A tyrosine on a helix of the target, a PadR family transcriptional regulator from Clostridia, lay amid a site that also took in acidic side chains, basic strand residues and a proline-bearing loop. The binder was a nanobody (VHH). All structures and outcomes described here were model predictions, and none was tested experimentally.

Target sequence: MDHGSGHRHGDCKCAGAPMERFVQPCLLLLLHRQSTHGYDLIHSLEEFGFTDNEADPGTVYRNLRRMEEEGLVSSRWETGGGGPAKRLYRLTPEGEELLHAWAESVEHNKQRLENFLSRYRREFNTGG

Starting binder sequence: EVQLVESGGGLVQAGGSLRLSCVASGIDFVNAALAWYRQPPGNERDWVATIKLSNIKYADSVKGRFTVSRDNAKNTLYLQMNSLEPEDTATYYCWDMDHEIWGQGTLVTVSS

Here is the predicted structure of the unmutated complex.
């Protein structure tokens, strides 16, 4: 008898994986609006409905580092005179191009999901 | 120079409690964005909690058991860990988000 599902119960990572991939496009969108620091980005991700676990500082900084390595964002240390410097992030032209590609992909997937739900509702006639 | 020094780790029985300290220097502690992370043996660092001013957030796995607090007069961040379980075994780190500086870590071992 083969019960090879893809995930162990109690620790299924598939529930978090779709939102984890969504962190990147949300960061690109936030940086399009305004260059800013990492803590501000973490805080602003709440606007997109991420849980605290999905948008923890480590996850956000890993995404920023990866995007910087890929040329999608850039950063510099902002010197504060006598105080410690903070890293300022900004969107690159390549990052903006990817942001538009993400928006197109998200629109496509939204339409596919809506088609499923429309057929589901018709099958069960649950519009009330 | 920014420096974070954790302490308070040790061996504790399941169900027990332990308080970790992180002494910070070279930063504006009152306004600092600070976090606790932990690295279980053989694994990556996992987020535990974040504090900025009065805004405190916890990972789901520790909510209700762990509490972050701080003493601004001592430039010290605390992590109170209650109802400890073997899966809480890890090296615990404090992290300064603005400067991207980690402390050296303090080991917590929870035995069954």
């Amino acid at each position: 008898m083969d019960h090879g599902s893809g995930h162990r119960h109690g620790d299924c990572k598939c529930a978090g994986a779709p939102m984890e991939r969504f962190v990147q496009p949300c960061l690109l969108l936030l940086l399009h609006r305004q260059s800013t620091h990492g803590y501000d980005l973490i805080h602003s991700l709440e606007e997109f409905g991420f849980t605290d676990n999905e948008a923890d500082p480590g996850t956000v900084y890993r995404n920023l580092r990866r995007m910087e390595e890929e040329g999608l964002v850039s950063s510099r240390w902002e010197t504060g005179g006598g105080g410690p410097a903070k890293r300022l992030y900004r969107l690159t032209p390549e990052g903006e191009e990817l942001l538009h590609a993400w928006a197109e992909s998200v629109e496509h997937n939204k339409q596919r999901l809506e088609n499923f739900l429309s057929r589901y509702r018709r099958e069960f006639n649950t519009g009330g | 120079e920014v420096q974070l020094v954790e302490s308070g780790g040790g061996l504790v029985q399941a169900g027990g409690s332990l308080r970790l300290s992180c002494v910070a220097s070279g930063i504006d502690f009152v306004n600092a964005a600070l976090a606790w992370y932990r690295q279980p043996p053989g694994n990556e660092r996992d987020w535990v909690a974040t504090i900025k001013l009065s805004n405190i957030k916890y990972a789901d796995s520790v909510k209700g058991r762990f509490t972050v607090s701080r003493d601004n007069a001592k430039n010290t961040l605390y992590l109170q860990m209650n109802s400890l379980e073997p899966e809480d075994t890890a090296t615990y780190y404090c992290w300064d988000m603005d400067h991207e500086i980690w402390g050296q870590g303090t080991l917590v071992t929870v035995s069954s």

Residues were numbered sequentially along each chain, without an antibody numbering scheme. In the starting complex, binder CDR1 and CDR2 met target Y39, CDR3 reached target Y61, P84, K86 and R87, and framework W47 lay against target D52, N53, D56 and P57. Each variant was built on the running best and compared with it.

The paired CDR3 mutations D98G and E100L were predicted to compromise affinity for the target. Binder D98 and E100 had formed salt bridges with target K86 and R87, respectively. With both charges gone, the binder adopted another pose, placing L100 against target A101 and W102.

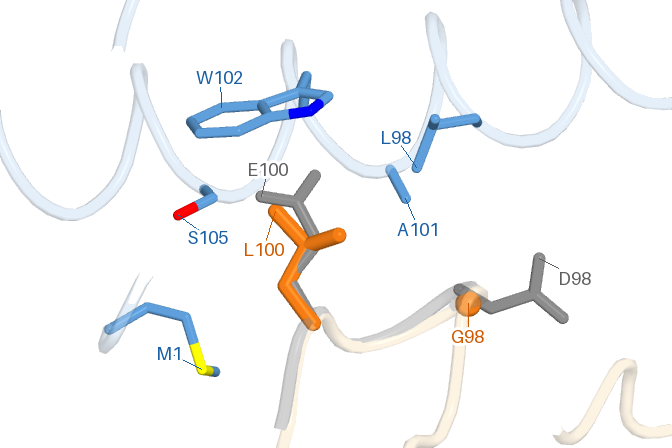
D98G and E100L near target A101 and W102, with the old binder laid onto the new pose (old side chains gray, new ones orange, target residues blue). These views use one predicted model apiece and draw its polar contacts as dashes; only those that persist from model to model count as bonds in the text.

H99T rendered the binder more potent at binding in the model and was carried forward. Like histidine, threonine packed against target P84, and binder E100 gained contact with target W77. The compact, branched side chain may have let CDR3 settle more closely.

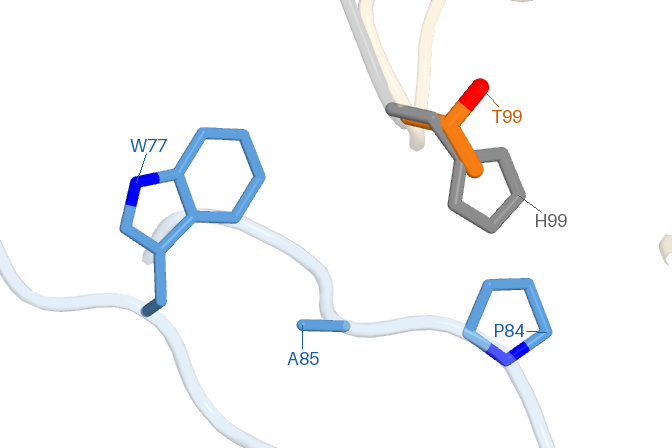
H99T with target W77, P84 and A85.

Under T50E, in CDR2, predicted affinity moved sharply downward, and no reliable pose emerged. Threonine had only grazed target Y39 and P57, and a longer, charged side chain was probably hard to accommodate beside these rings.

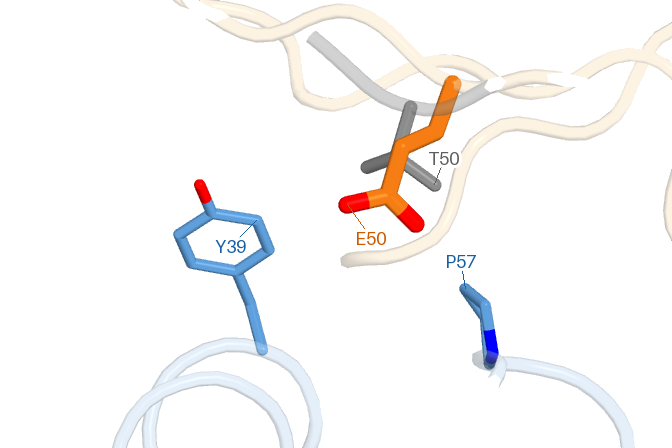
T50E with target Y39 and P57.

The CDR1 mutation G26W was expected to compromise affinity. Glycine had scarcely reached target P84, whereas tryptophan packed on both G83 and P84. Although binder D98 also gained hydrogen bonds, binder W47 lost target N53 and binder W95 lost target P57, suggesting that added bulk at the edge disturbed the central packing.

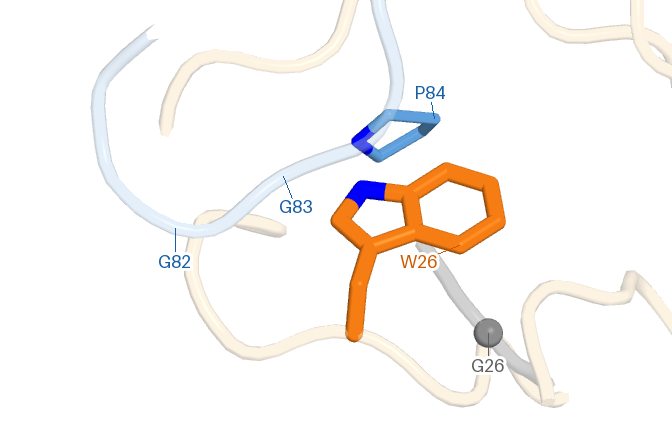
G26W with target G82, G83 and P84.

G26I together with D98S rendered the binder far less potent in the prediction. No dependable pose remained. The variant replaced the flexible glycine near target P84 and removed the carboxylate beside target K86, and either change could have been responsible.

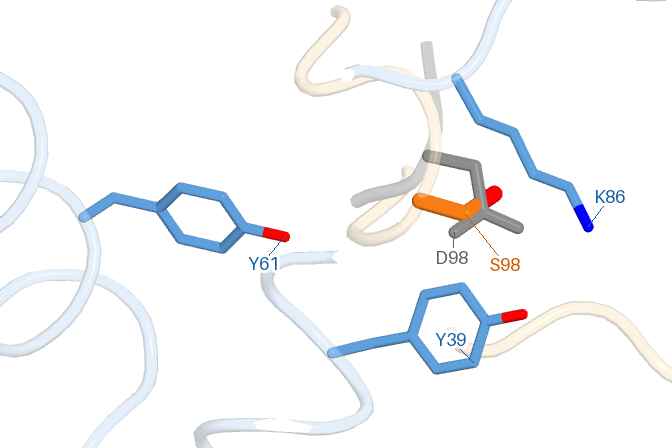
D98S with target Y39, Y61 and K86.

Under A33G, in CDR1, computed affinity moved downward. The alanine methyl had rested on target Y39, and glycine kept no stable contact. Binder N55 also lost its hydrogen bond to that tyrosine, and binder E100 lost target W77, so even this small group appeared to help seat the binder.

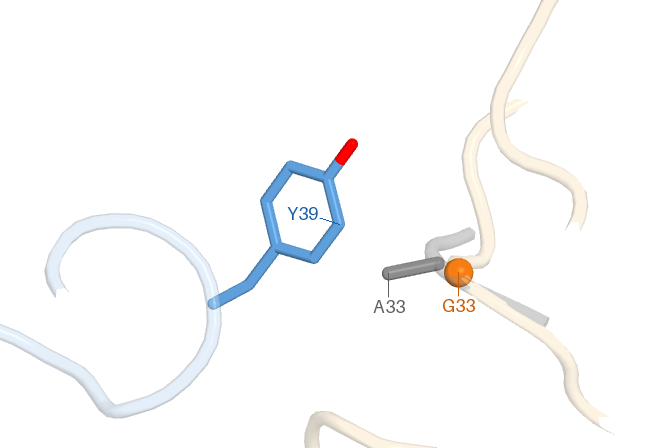
A33G with target Y39.

The mutations T99I and E100L were predicted to boost affinity, and both entered the running best. Isoleucine kept the contact with target P84. Leucine gave up the salt bridge to target R87 but packed against it and against target Y61 and W77, a plausible home for a hydrophobic group. Binder D98 gained hydrogen bonds to the backbone of target G38 and Y39, and its own backbone bonded with that of target R87. Neither mutation could be credited alone, but the result pointed to D98G as the likelier liability in the first variant.

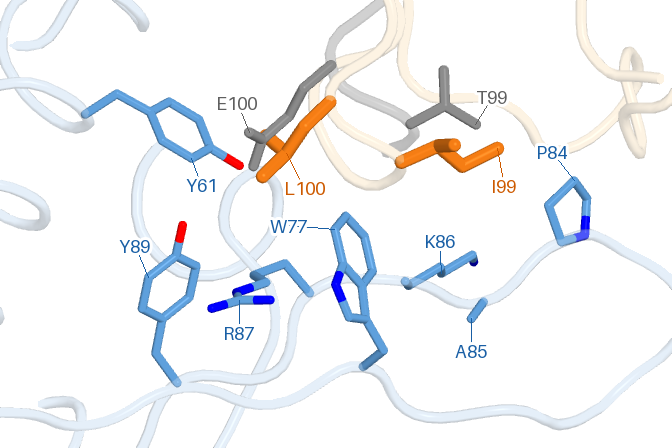
T99I and E100L with target Y61, W77, P84 and R87.

A33Y combined with N55G rendered the modelled binder much less potent. The new tyrosine reached target I42 as well as Y39, but glycine in CDR2 forfeited the hydrogen bonds from binder N55 to target Y39 and H43. Crowding, lost polar contacts or both may have outweighed the extra packing.

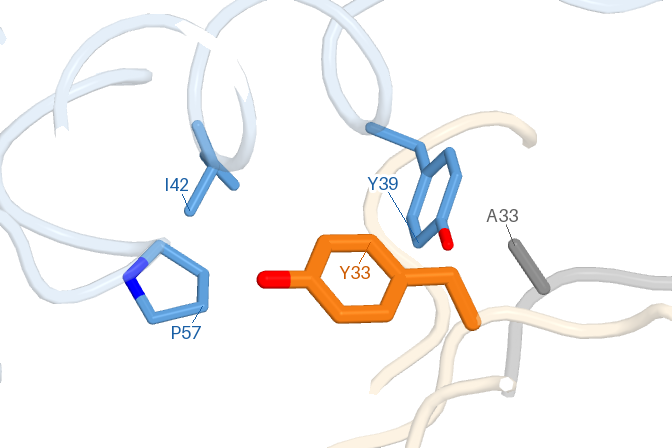
A33Y with target Y39, I42 and P57.

Under the CDR2 mutations K52L and N55D, predicted affinity fell steeply. Leucine still packed on target Y39 and removed a positive charge near target K86, while aspartate kept the hydrogen bond to target Y39 but not to H43. These modest changes did not readily explain so large a loss, although making CDR2 more negative near target E46 may have contributed.

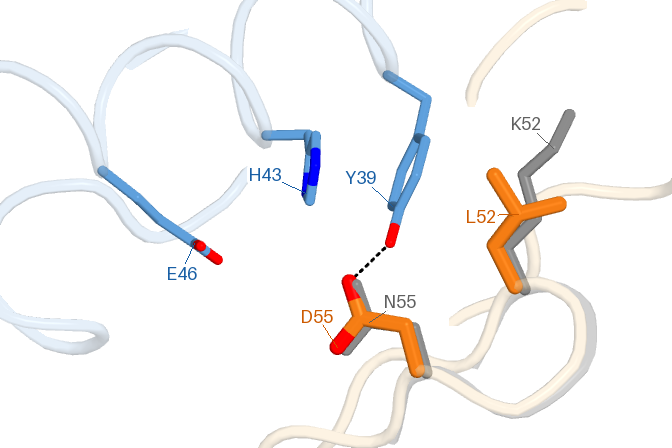
K52L and N55D with target Y39, H43 and E46.

The D98L mutation was predicted to compromise affinity severely, leaving no credible pose. Aspartate had packed against target K86 and hydrogen-bonded to the backbone of target G38 and Y39. Backbone amides at the start of a helix are natural partners for a carboxylate, and leucine, though similar in shape, could not accept such bonds.

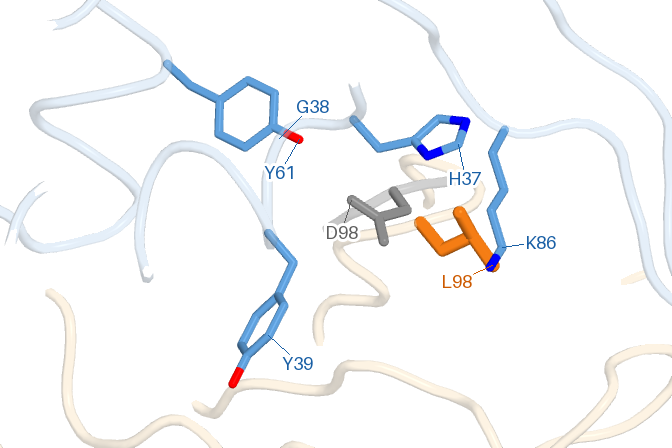
D98L, laid onto the earlier design's pose, with target G38, Y39 and K86.

L34M with K57T rendered the binder less potent in the model. CDR1 position 34 made no lasting target contact before or after. In CDR2, threonine still touched target D52 but lost the lysine's salt bridges to target E46 and D52, the likelier cause of the decline.

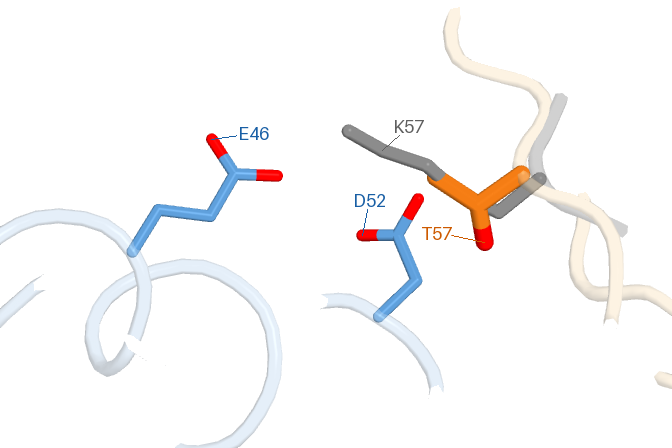
K57T with target E46 and D52.

Under I99L, expected affinity moved downward. Leucine contacted target A85 in addition to P84, and binder Y37 regained a hydrogen bond to target D56. However, binder V2 lost target P84, and binder D98 lost its bonds to the target G38 and Y39 backbone. Branching next to the backbone, shared by isoleucine and threonine, may have positioned CDR3 better.

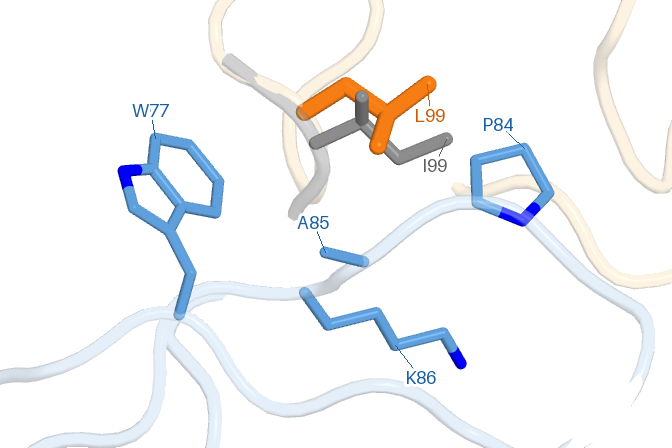
I99L with target W77, P84, A85 and K86.

The CDR3 mutation M97L was computed to boost affinity and was retained. Leucine lost methionine's contact with target Y39 but kept the packing on target P57 and the backbone hydrogen bond to target Y61. The bond between binder Y37 and target D56 returned, though it had also appeared in variants that fared worse. The shorter, less flexible side chain perhaps fitted this space more neatly.

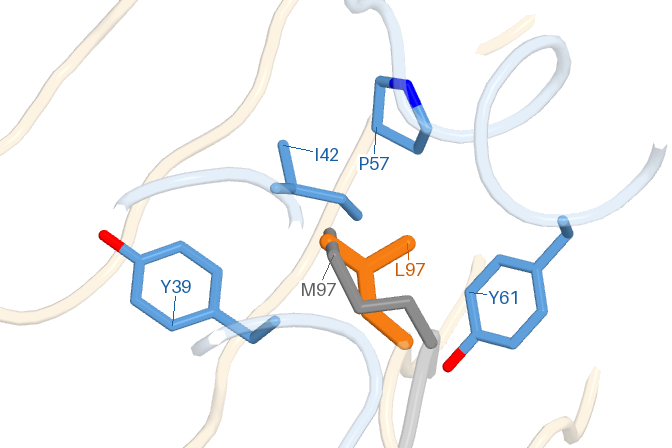
M97L with target Y39, I42, P57 and Y61.

L97Y rendered the binder far less potent, as modelled. The ring packed on target Y39, I42 and P57, but the backbone bond to target Y61 disappeared. Binder Y37 also lost its bond to target D56, and binder W47 and D60 lost contacts with target N53, as though the ring had levered the framework away.

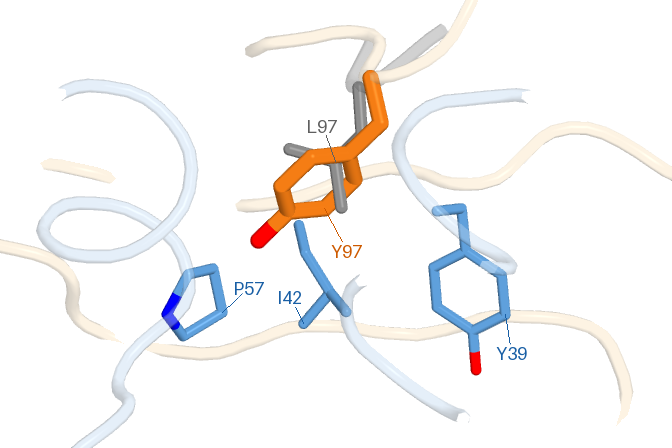
L97Y with target Y39, I42 and P57.

Under K57F and L100S together, predicted affinity dropped greatly, and the binder could not be placed with confidence. The variant removed both the positive charge facing target E46 and D52 and the hydrophobic group against target Y61, W77 and R87. Their separate costs were unresolved.

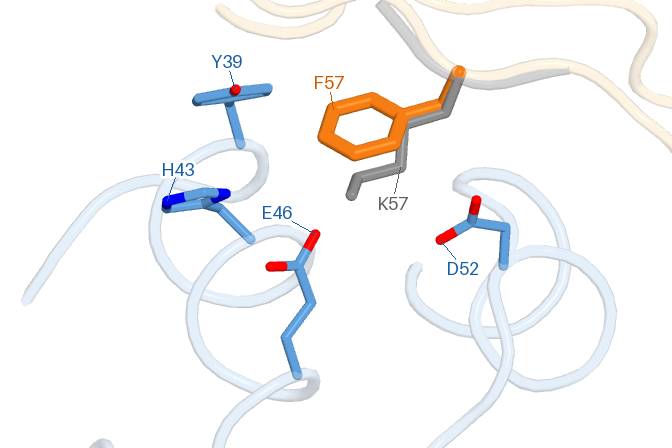
K57F, laid onto the earlier design's pose, with target Y39, H43, E46 and D52.

The mutations D98I and I99N were expected to compromise affinity heavily. Again no reliable pose was found. Isoleucine could not replace the aspartate's hydrogen bonds, and asparagine put a polar group where isoleucine had met target P84. Given the D98L result, loss of the aspartate may have sufficed.

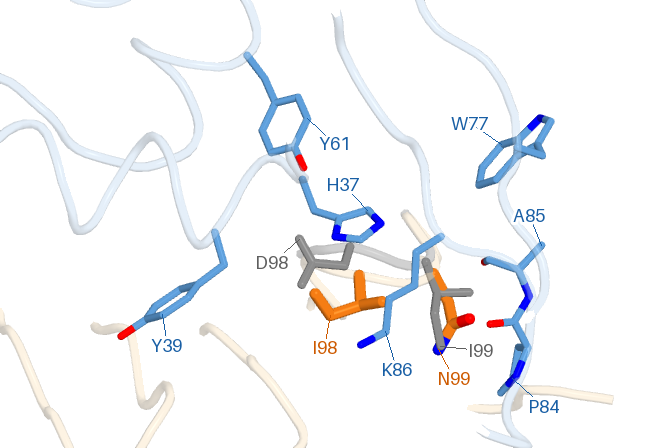
D98I and I99N, laid onto the earlier design's pose, with target Y39, Y61, P84 and K86.

L97R rendered the binder much less potent in the prediction, with no convincing pose. A long, charged side chain was presumably ill suited to the largely nonpolar space where leucine had rested on target P57.

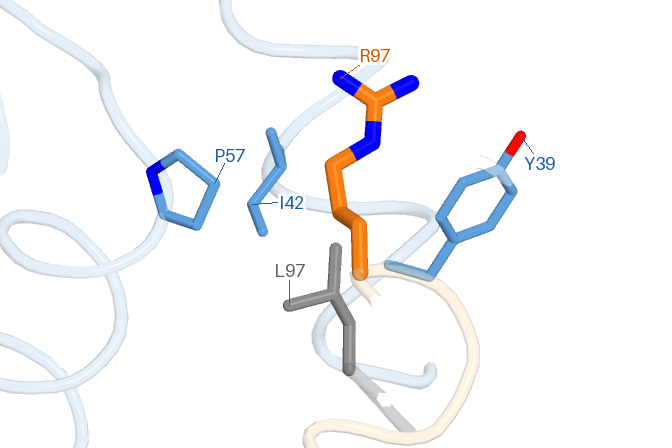
L97R with target Y39, I42 and P57.

Under A33F, modelled affinity moved downward. Phenylalanine reached target I42 as well as Y39, and binder T50, W95 and L97 gained packing. Yet binder W47 lost target P57, and binder D98 lost its bonds to the target G38 and Y39 backbone. With glycine and the tyrosine-containing variant also behind, alanine appeared to be the best-fitting size tried.

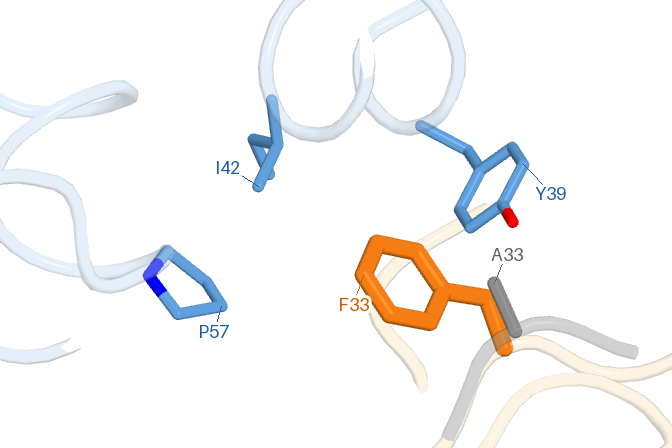
A33F with target Y39, I42 and P57.

The best design overall carried M97L, H99I (by way of threonine) and E100L, all in CDR3. It had a confidently modelled interface and was predicted to bind far better than the starting binder.

Final binder sequence: EVQLVESGGGLVQAGGSLRLSCVASGIDFVNAALAWYRQPPGNERDWVATIKLSNIKYADSVKGRFTVSRDNAKNTLYLQMNSLEPEDTATYYCWDLDILIWGQGTLVTVSS

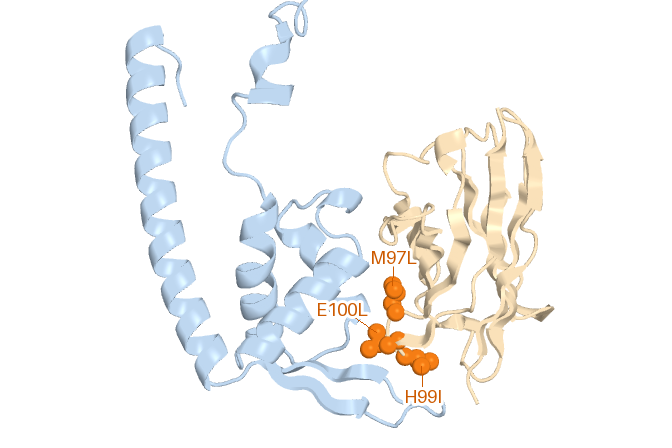
The final complex, with the target pale blue, the binder pale orange and side chains that differ from the start as orange spheres.

The predictions favored a binder with aspartate at 98, bonded to the target G38 and Y39 backbone and flanked by aliphatic residues: leucine at 97 on target P57, isoleucine at 99 on target P84, and leucine at 100 against target Y61, W77 and R87. They also favored alanine at 33 against target Y39 and, less directly, lysine at 57 facing target E46 and D52. Binder Y37, W47, D60 and W95 supported the interface across target D52 to Y61, but were never varied. The changes to avoid were replacing binder D98, placing charge at 50 or 97, and putting aromatic rings at 26, 33 or 97, where new local packing came with the loss of established contacts elsewhere.